Interviewer: The target is a histidine kinase from Solirubrobacter, possibly a single domain of it: MSEIRTLVGEAAIPVALDTTGEPRHVPEIVGASAHRVIRTALDAASSASEASVVIEYVPGALVIQVDDDGGGRCSRDFAELRELAAALGGGLRATAGPDGFRVRAWLPTEGQPPSPGAPPAPR

The starting binder is a nanobody: QLQLQESGPGLVKPSETLSLTCTVSGGSVSMKIFAWGWIRQPPGKGLEWIGHIRSDGSAEYEPSLENRVTISVDTSKNQFSLKLSSVTAADTAVYYCARWDILGELDHRGQGTLVTVSS

A model of the two together, with the target as the first chain:
């Protein structure tokens, strides 16, 4: 988790970082996945002037939200992140609006591999 | 961690101006990705949106209050403020400062401060 603070501090644009919920130890794979979600979402924010990262501890999961004020017209491909979240039993949703863009990932901390035939988490 | 703290007089006389300040810590009022503003809850009633402002100076106000309300940002003190003129007893409420995110959703709120309008 300290690596996420470093990642945010090294970003090319100002990034607000906030943590909510009750912090707890998470499996290394979940922490690495959170780091990759944040890095990929910030890298995709090439037209943005500012961003916000929220790390939310909820029962059974870590929720990552990355907002930026960049245009929603640029193609942003999160297929690899979606697969990474799905491998943990979670999901990722990307929402483009006229004034900005949101990436929100749900990363189970008690995750099992997805059951065969189970639908992916909502986008 | 972001924190919002309301401050200002708890008692205001009718016809005068209600003035409140919100002090922000763990974040910056100058960031363009957020909007900063005020909501209130009159006694026995639900929450009412007053208005909010973005760092570019664009402000939106509840239409019924628009001619009496001003929200301002002071980046040097990391604060924003509410001024509501010509108050009456109907303006008695708990006032909360708050932040809205890039999708227009309220994501943080202060603890609130009661303001009573009374002679």
């Amino acid at each position: 988790m300290s690596e996420i603070r470093t990642l945010v501090g090294e970003a090319a644009i100002p990034v607000a970082l906030d943590t909510t919920g009750e912090p707890r130890h998470v499996p290394e794979i979940v922490g690495a996945s959170a780091h990759r979600v944040i890095r990929t979402a910030l890298d995709a924010a090439s037209s943005a002037s500012e961003a916000s990262v929220v790390i939310e501890y909820v029962p059974g999961a870590l929720v990552i939200q990355v907002d930026d004020d960049g245009g929603g017209r640029c193609s942003r491909d999160f297929a690899e992140l979606r697969e990474l979240a799905a491998a943990l039993g979670g999901g990722l949703r990307a929402t483009a609006g006229p004034d900005g863009f949101r990436v929100r990932a749900w990363l189970p901390t008690e995750g099992q591999p997805p059951s065969p035939g189970a639908p992916p988490a909502p986008r | 961690q972001l924190q919002l703290q309301e401050s200002g007089p708890g008692l205001v006389k009718p016809s005068e101006t209600l003035s409140l300040t919100c002090t922000v810590s763990g974040g910056s009022v100058s960031m363009k990705i957020f909007a900063w503003g005020w909501i209130r809850q009159p006694p026995g009633k639900g929450l009412e949106w007053i208005g909010h402002i973005r760092s570019d100076g664009s402000a939106e106000y509840e239409p019924s209050l628009e001619n009496r309300v001003t929200i301002s940002v002071d980046t040097s003190k990391n604060q924003f403020s509410l001024k509501l003129s010509s108050v009456t007893a109907a303006d008695t409420a708990v006032y909360y400062c708050a932040r809205w995110d890039i999708l227009g959703e309220l994501d943080h709120r202060g603890q609130g401060t009661l303001v009573t309008v009374s002679s």

Where do they meet?

Designer: On a set of target strands and their adjoining loops. In the binder's CDR1, M31, K32 and I33 gather around target E50. In CDR3, I102 lies against target D67, D69, D99 and G100, L103 rests on target T95 and R102, and D101 and E105 form salt bridges with that arginine. Numbering is sequential along each chain, with no antibody scheme. Nothing here is measured; all structures and effects on binding are a model's predictions.

Interviewer: With that nanobody as the baseline, could K32H+L103V give it a tighter hold?

Designer: No, the predicted hold is far looser. In the baseline, K32 touches target E50 and makes a backbone hydrogen bond to it, while L103 meets target T95 and R102. This design cannot be placed reliably, so its contacts are unknown, and neither substitution can be blamed alone.

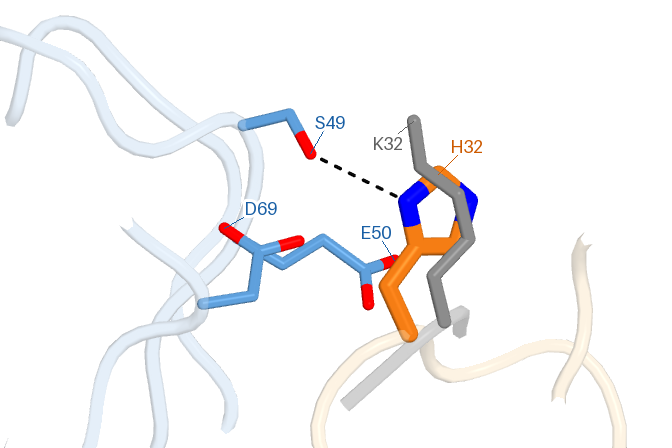
K32H is shown near target S49, E50 and D69, with the old side chain gray, the new one orange and target residues blue. Only one of the repeated predictions is pictured each time, with dashes for its possible hydrogen bonds; a bond that most other predictions lack is treated as absent in the text.

Interviewer: Should I prioritize I102N+E105M when choosing binders to make?

Designer: No, predicted binding falls sharply. The pair makes binder position 102 polar and removes the charge that E105 offers target R102. Either could matter, but no trustworthy structure emerges.

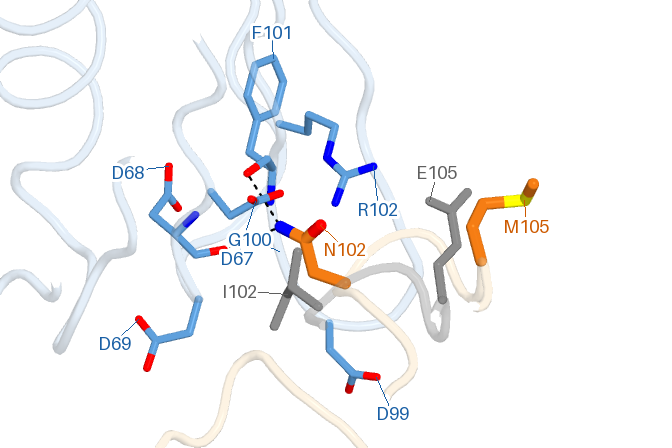
I102N+E105M is shown with target D67, D69, D99 and R102.

Interviewer: Is S30Y a tighter or a looser binder than the baseline?

Designer: Neither; computed affinity is about the same. Serine and tyrosine both only graze target E50, suggesting that this CDR1 position lies at the fringe of the interface. The baseline keeps S30.

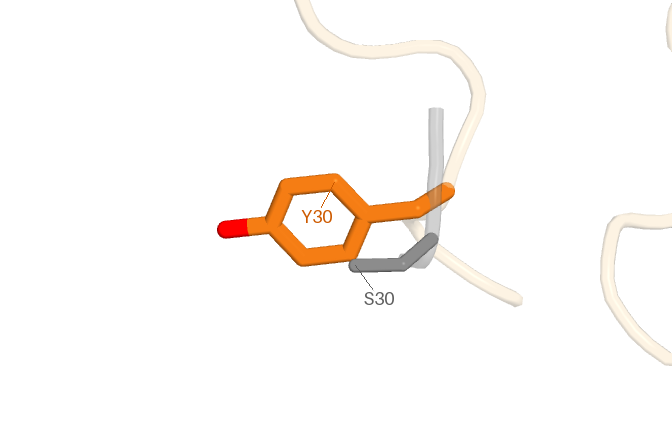
S30Y is shown with no target residue close enough to draw.

Interviewer: Would L103D+E105D hurt the binder's grip?

Designer: Yes, it is expected to weaken binding greatly. Aspartate puts a charge where leucine rests on target T95 and R102, and at binder position 105 it shortens the reach toward that arginine. No dependable arrangement is found, but adding negative charge near an arginine apparently isn't enough.

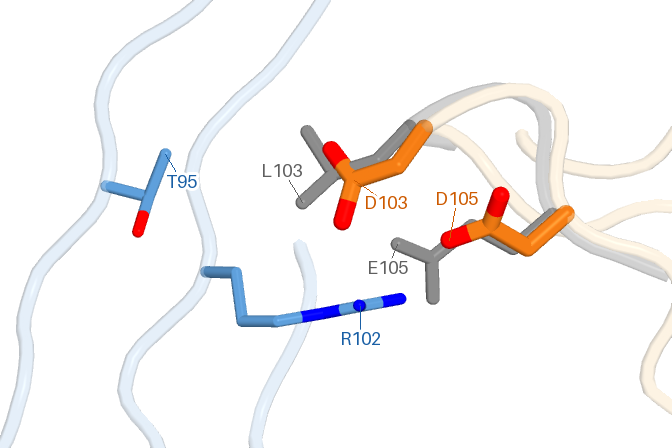
L103D+E105D is laid onto the baseline's pose beside target T95 and R102.

Interviewer: Should M31F+L103A go into the affinity-maturation round?

Designer: Yes, it boosts predicted binding and becomes the baseline. Where M31 meets only target E50, F31 also covers target P14, V15 and A16, and binder F34 gains contact with that alanine. Meanwhile, A103 gives up target T95 and only brushes R102. An aromatic ring on a nonpolar patch is a plausible source of the gain, though the two substitutions aren't separated.

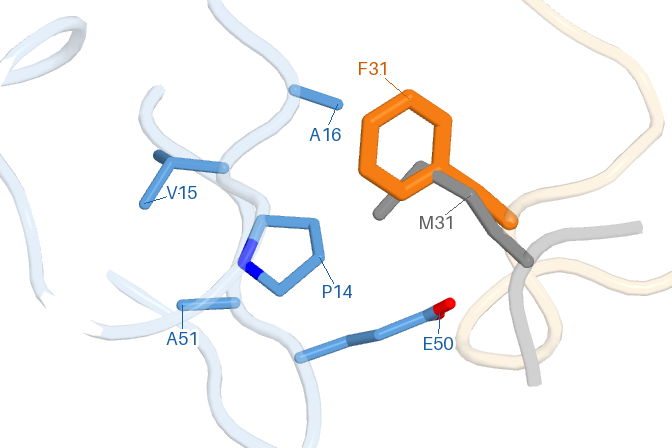
M31F is shown with target P14, V15, A16, E50 and A51.

Interviewer: Could I102N alone tighten this new baseline's hold?

Designer: No, the modelled hold is looser. Isoleucine fits against target D67, D69, D99 and G100, whereas asparagine hydrogen-bonds to the backbone of target D68 and D99. Those bonds probably don't repay the lost packing and the cost of taking an amide out of water.

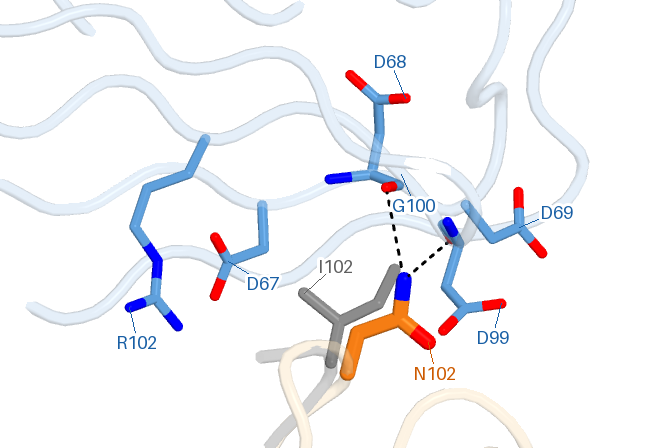
I102N is shown among target D67, D68, D69, D99 and G100.

Interviewer: Does D101N deserve priority?

Designer: Yes, predicted binding rises, and it joins M31F+L103A in the baseline. Binder D101 has a salt bridge to target R102, but also sits near the negative target D67. Asparagine only lightly touches those two and target Q65, and binder I102 loses contact with target G100. Relief from repulsion seems to outweigh these losses.

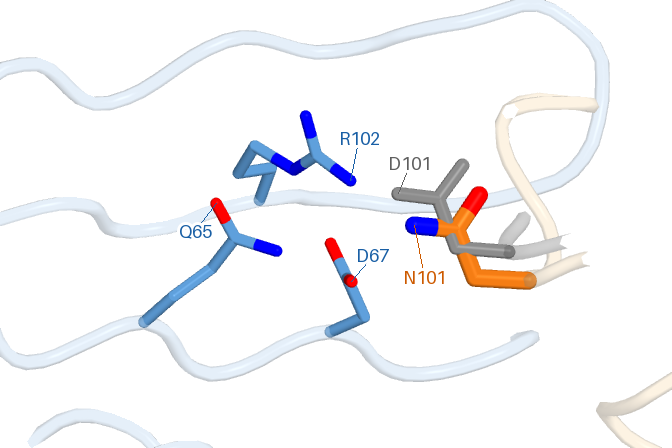
D101N is shown with target Q65, D67 and R102.

Interviewer: At the same position, is N101L tighter or looser?

Designer: Far looser, by prediction. Leucine skims target Q65 and R102 much as asparagine does, no longer touching D67, and binder I33 gains contact with target S52. These small shifts don't explain the drop, though a nonpolar side chain may suit such polar surroundings poorly.

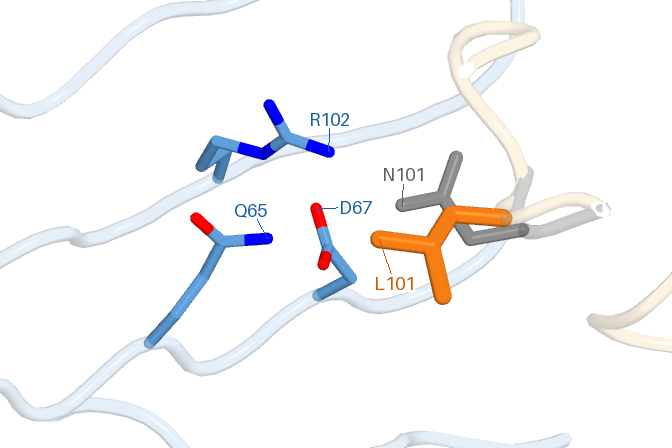
N101L is shown beside target Q65, D67 and R102.

Interviewer: Would F34N+R99M weaken the grip?

Designer: Yes, severely, according to the model. In the baseline, F34 in CDR1 lies against target A16 and S52, and R99 in CDR3 forms a salt bridge with target D18. The ring and the charge disappear together, and the design has no reliable placement, so their shares of the loss are unknown.

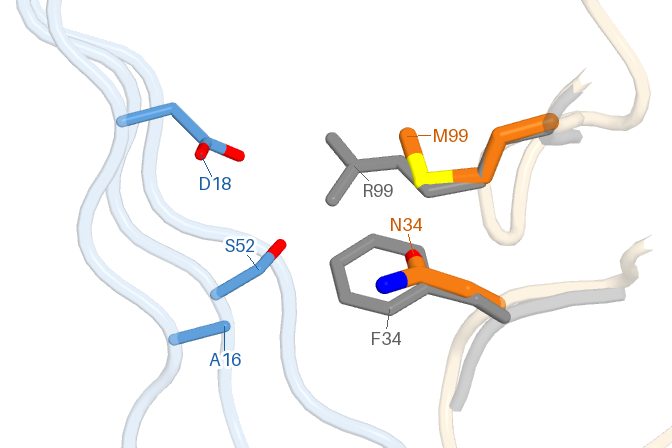
F34N+R99M is laid onto the baseline's pose near target A16, D18 and S52.

Interviewer: Does N101P belong in affinity maturation?

Designer: No, it is predicted to undermine binding badly. Proline presses on target D67, which asparagine only brushes, while binder I102 loses that contact. Elsewhere, binder L2 meets target D18, binder I33 meets target D69, and binder R54 forms a salt bridge with target D99. Proline's constrained backbone may reshape CDR3 and shift the whole fit unfavorably, despite the added contacts.

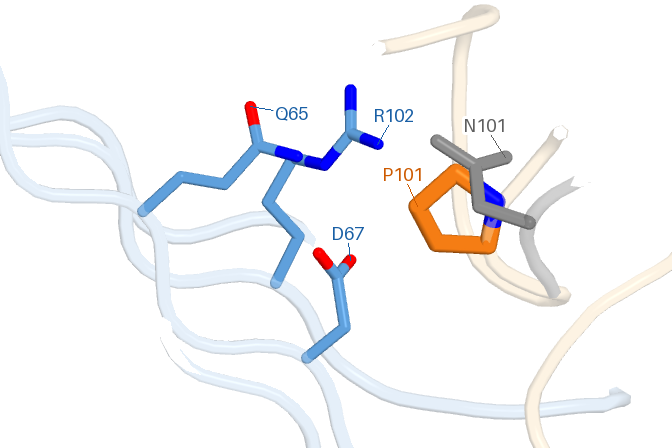
N101P is shown with target Q65, D67 and R102.

Interviewer: Could F31N give a firmer hold?

Designer: No, the computed hold is much weaker. A small amide replaces the ring covering target P14, V15, A16 and E50, and no convincing complex emerges. That fits the idea that this patch needs a nonpolar partner.

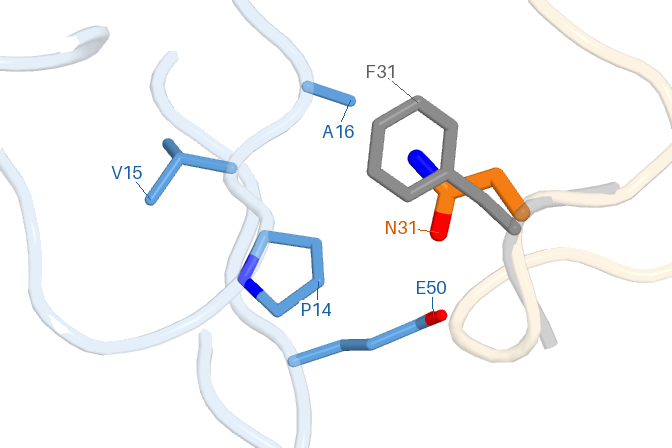
F31N is laid onto the baseline's pose beside target P14, V15, A16 and E50.

Interviewer: Should I put N101R high on my list?

Designer: No, expected binding falls. Unlike the lightly touching asparagine, arginine makes a hydrogen bond to target S52 and a salt bridge with target D67, but it approaches the positive target R102. This mirrors aspartate: either charge here seems to attract one neighbor and repel the other.

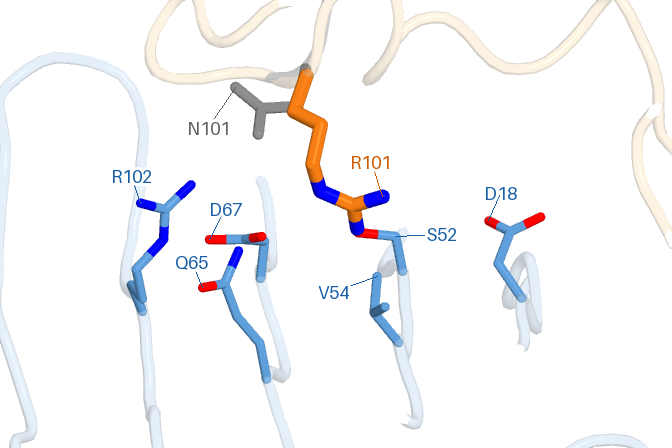
N101R is shown among target S52, Q65, D67 and R102.

Interviewer: How does R99T+E105N compare with the baseline, tighter or looser?

Designer: Much looser in the prediction. It removes the charges behind two salt bridges, binder R99 to target D18 and binder E105 to target R102. They may anchor CDR3, but the design can't be positioned with confidence, and neither substitution is isolated.

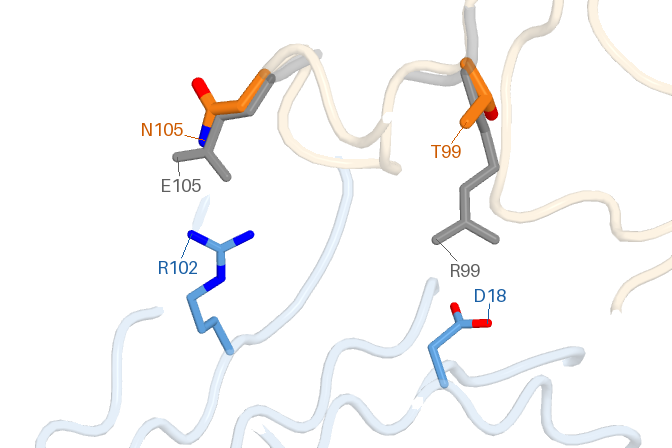
R99T+E105N is laid onto the baseline's pose near target D18 and R102.

Interviewer: Would F31L cost the binder any grip?

Designer: Yes, modelled binding weakens greatly. Leucine keeps target A16 and E50 but misses P14 and V15, and the binder's framework Q1 loses its hydrogen bond to the backbone of target T19. Being nonpolar appears insufficient; the ring's reach and flat face probably matter too.

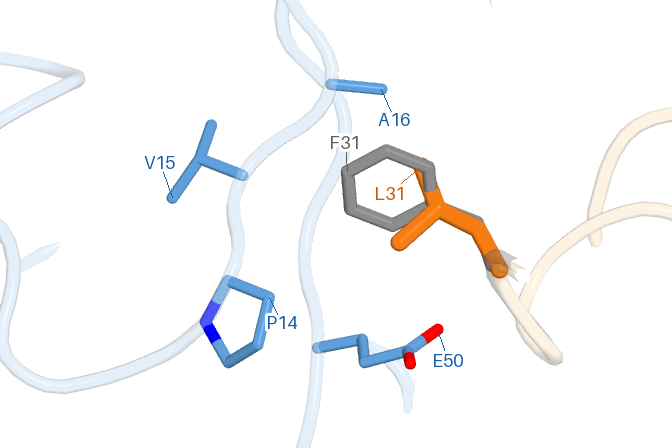
F31L is shown with target P14, V15, A16 and E50.

Interviewer: Should A103Y go forward into maturation?

Designer: No, it lowers predicted binding. Alanine hardly reaches target R102, whereas tyrosine lies against target D67, G97, F101 and R102 and hydrogen-bonds to the backbone of target T95, G97 and R102. These richer contacts don't explain the decline. The baseline keeps A103.

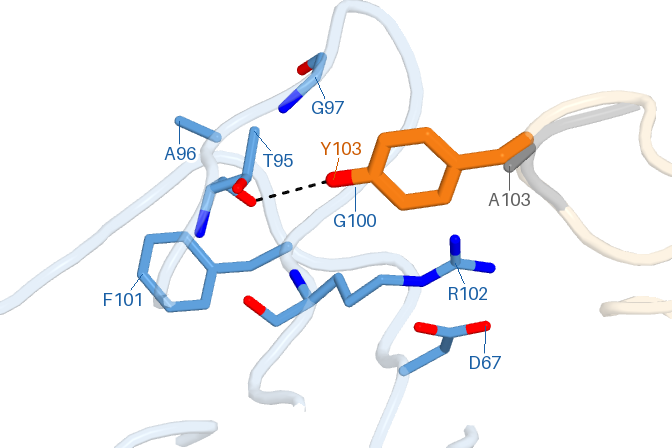
A103Y is shown among target D67, T95, G97, F101 and R102.

Interviewer: Which design comes out best overall?

Designer: M31F+D101N+L103A, which is predicted to bind far better than the start, with moderate confidence in its interface. Its sequence is: QLQLQESGPGLVKPSETLSLTCTVSGGSVSFKIFAWGWIRQPPGKGLEWIGHIRSDGSAEYEPSLENRVTISVDTSKNQFSLKLSSVTAADTAVYYCARWNIAGELDHRGQGTLVTVSS

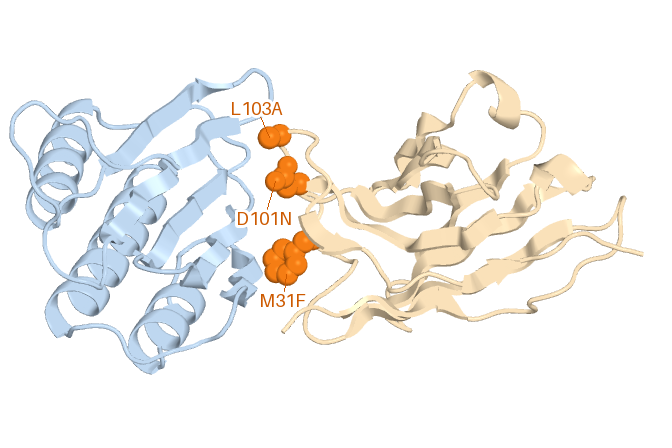
The whole final complex is shown with the target pale blue, the binder pale orange and the side chains of M31F+D101N+L103A as orange spheres.

Interviewer: So what does this target want from a binder?

Designer: In CDR1, the predictions favor phenylalanine at 31, spread over target P14, V15 and A16. Beside it, binder K32 and I33 hold target E50 through backbone hydrogen bonds, and binder F34 rests on target A16 and S52.

In CDR3, they favor a small, neutral, polar asparagine at 101, between target D67 and R102, and nonpolar packing from isoleucine at 102. They also support keeping binder R99 and E105 opposite target D18 and R102, although the evidence for those two, as for binder K32 and F34, comes only from paired substitutions. Alanine suffices at 103.

On the binder, they argue against leucine or asparagine at 31, a charge, leucine or proline at 101, asparagine at 102, and tyrosine at 103, even where the substitution adds hydrogen bonds or a salt bridge.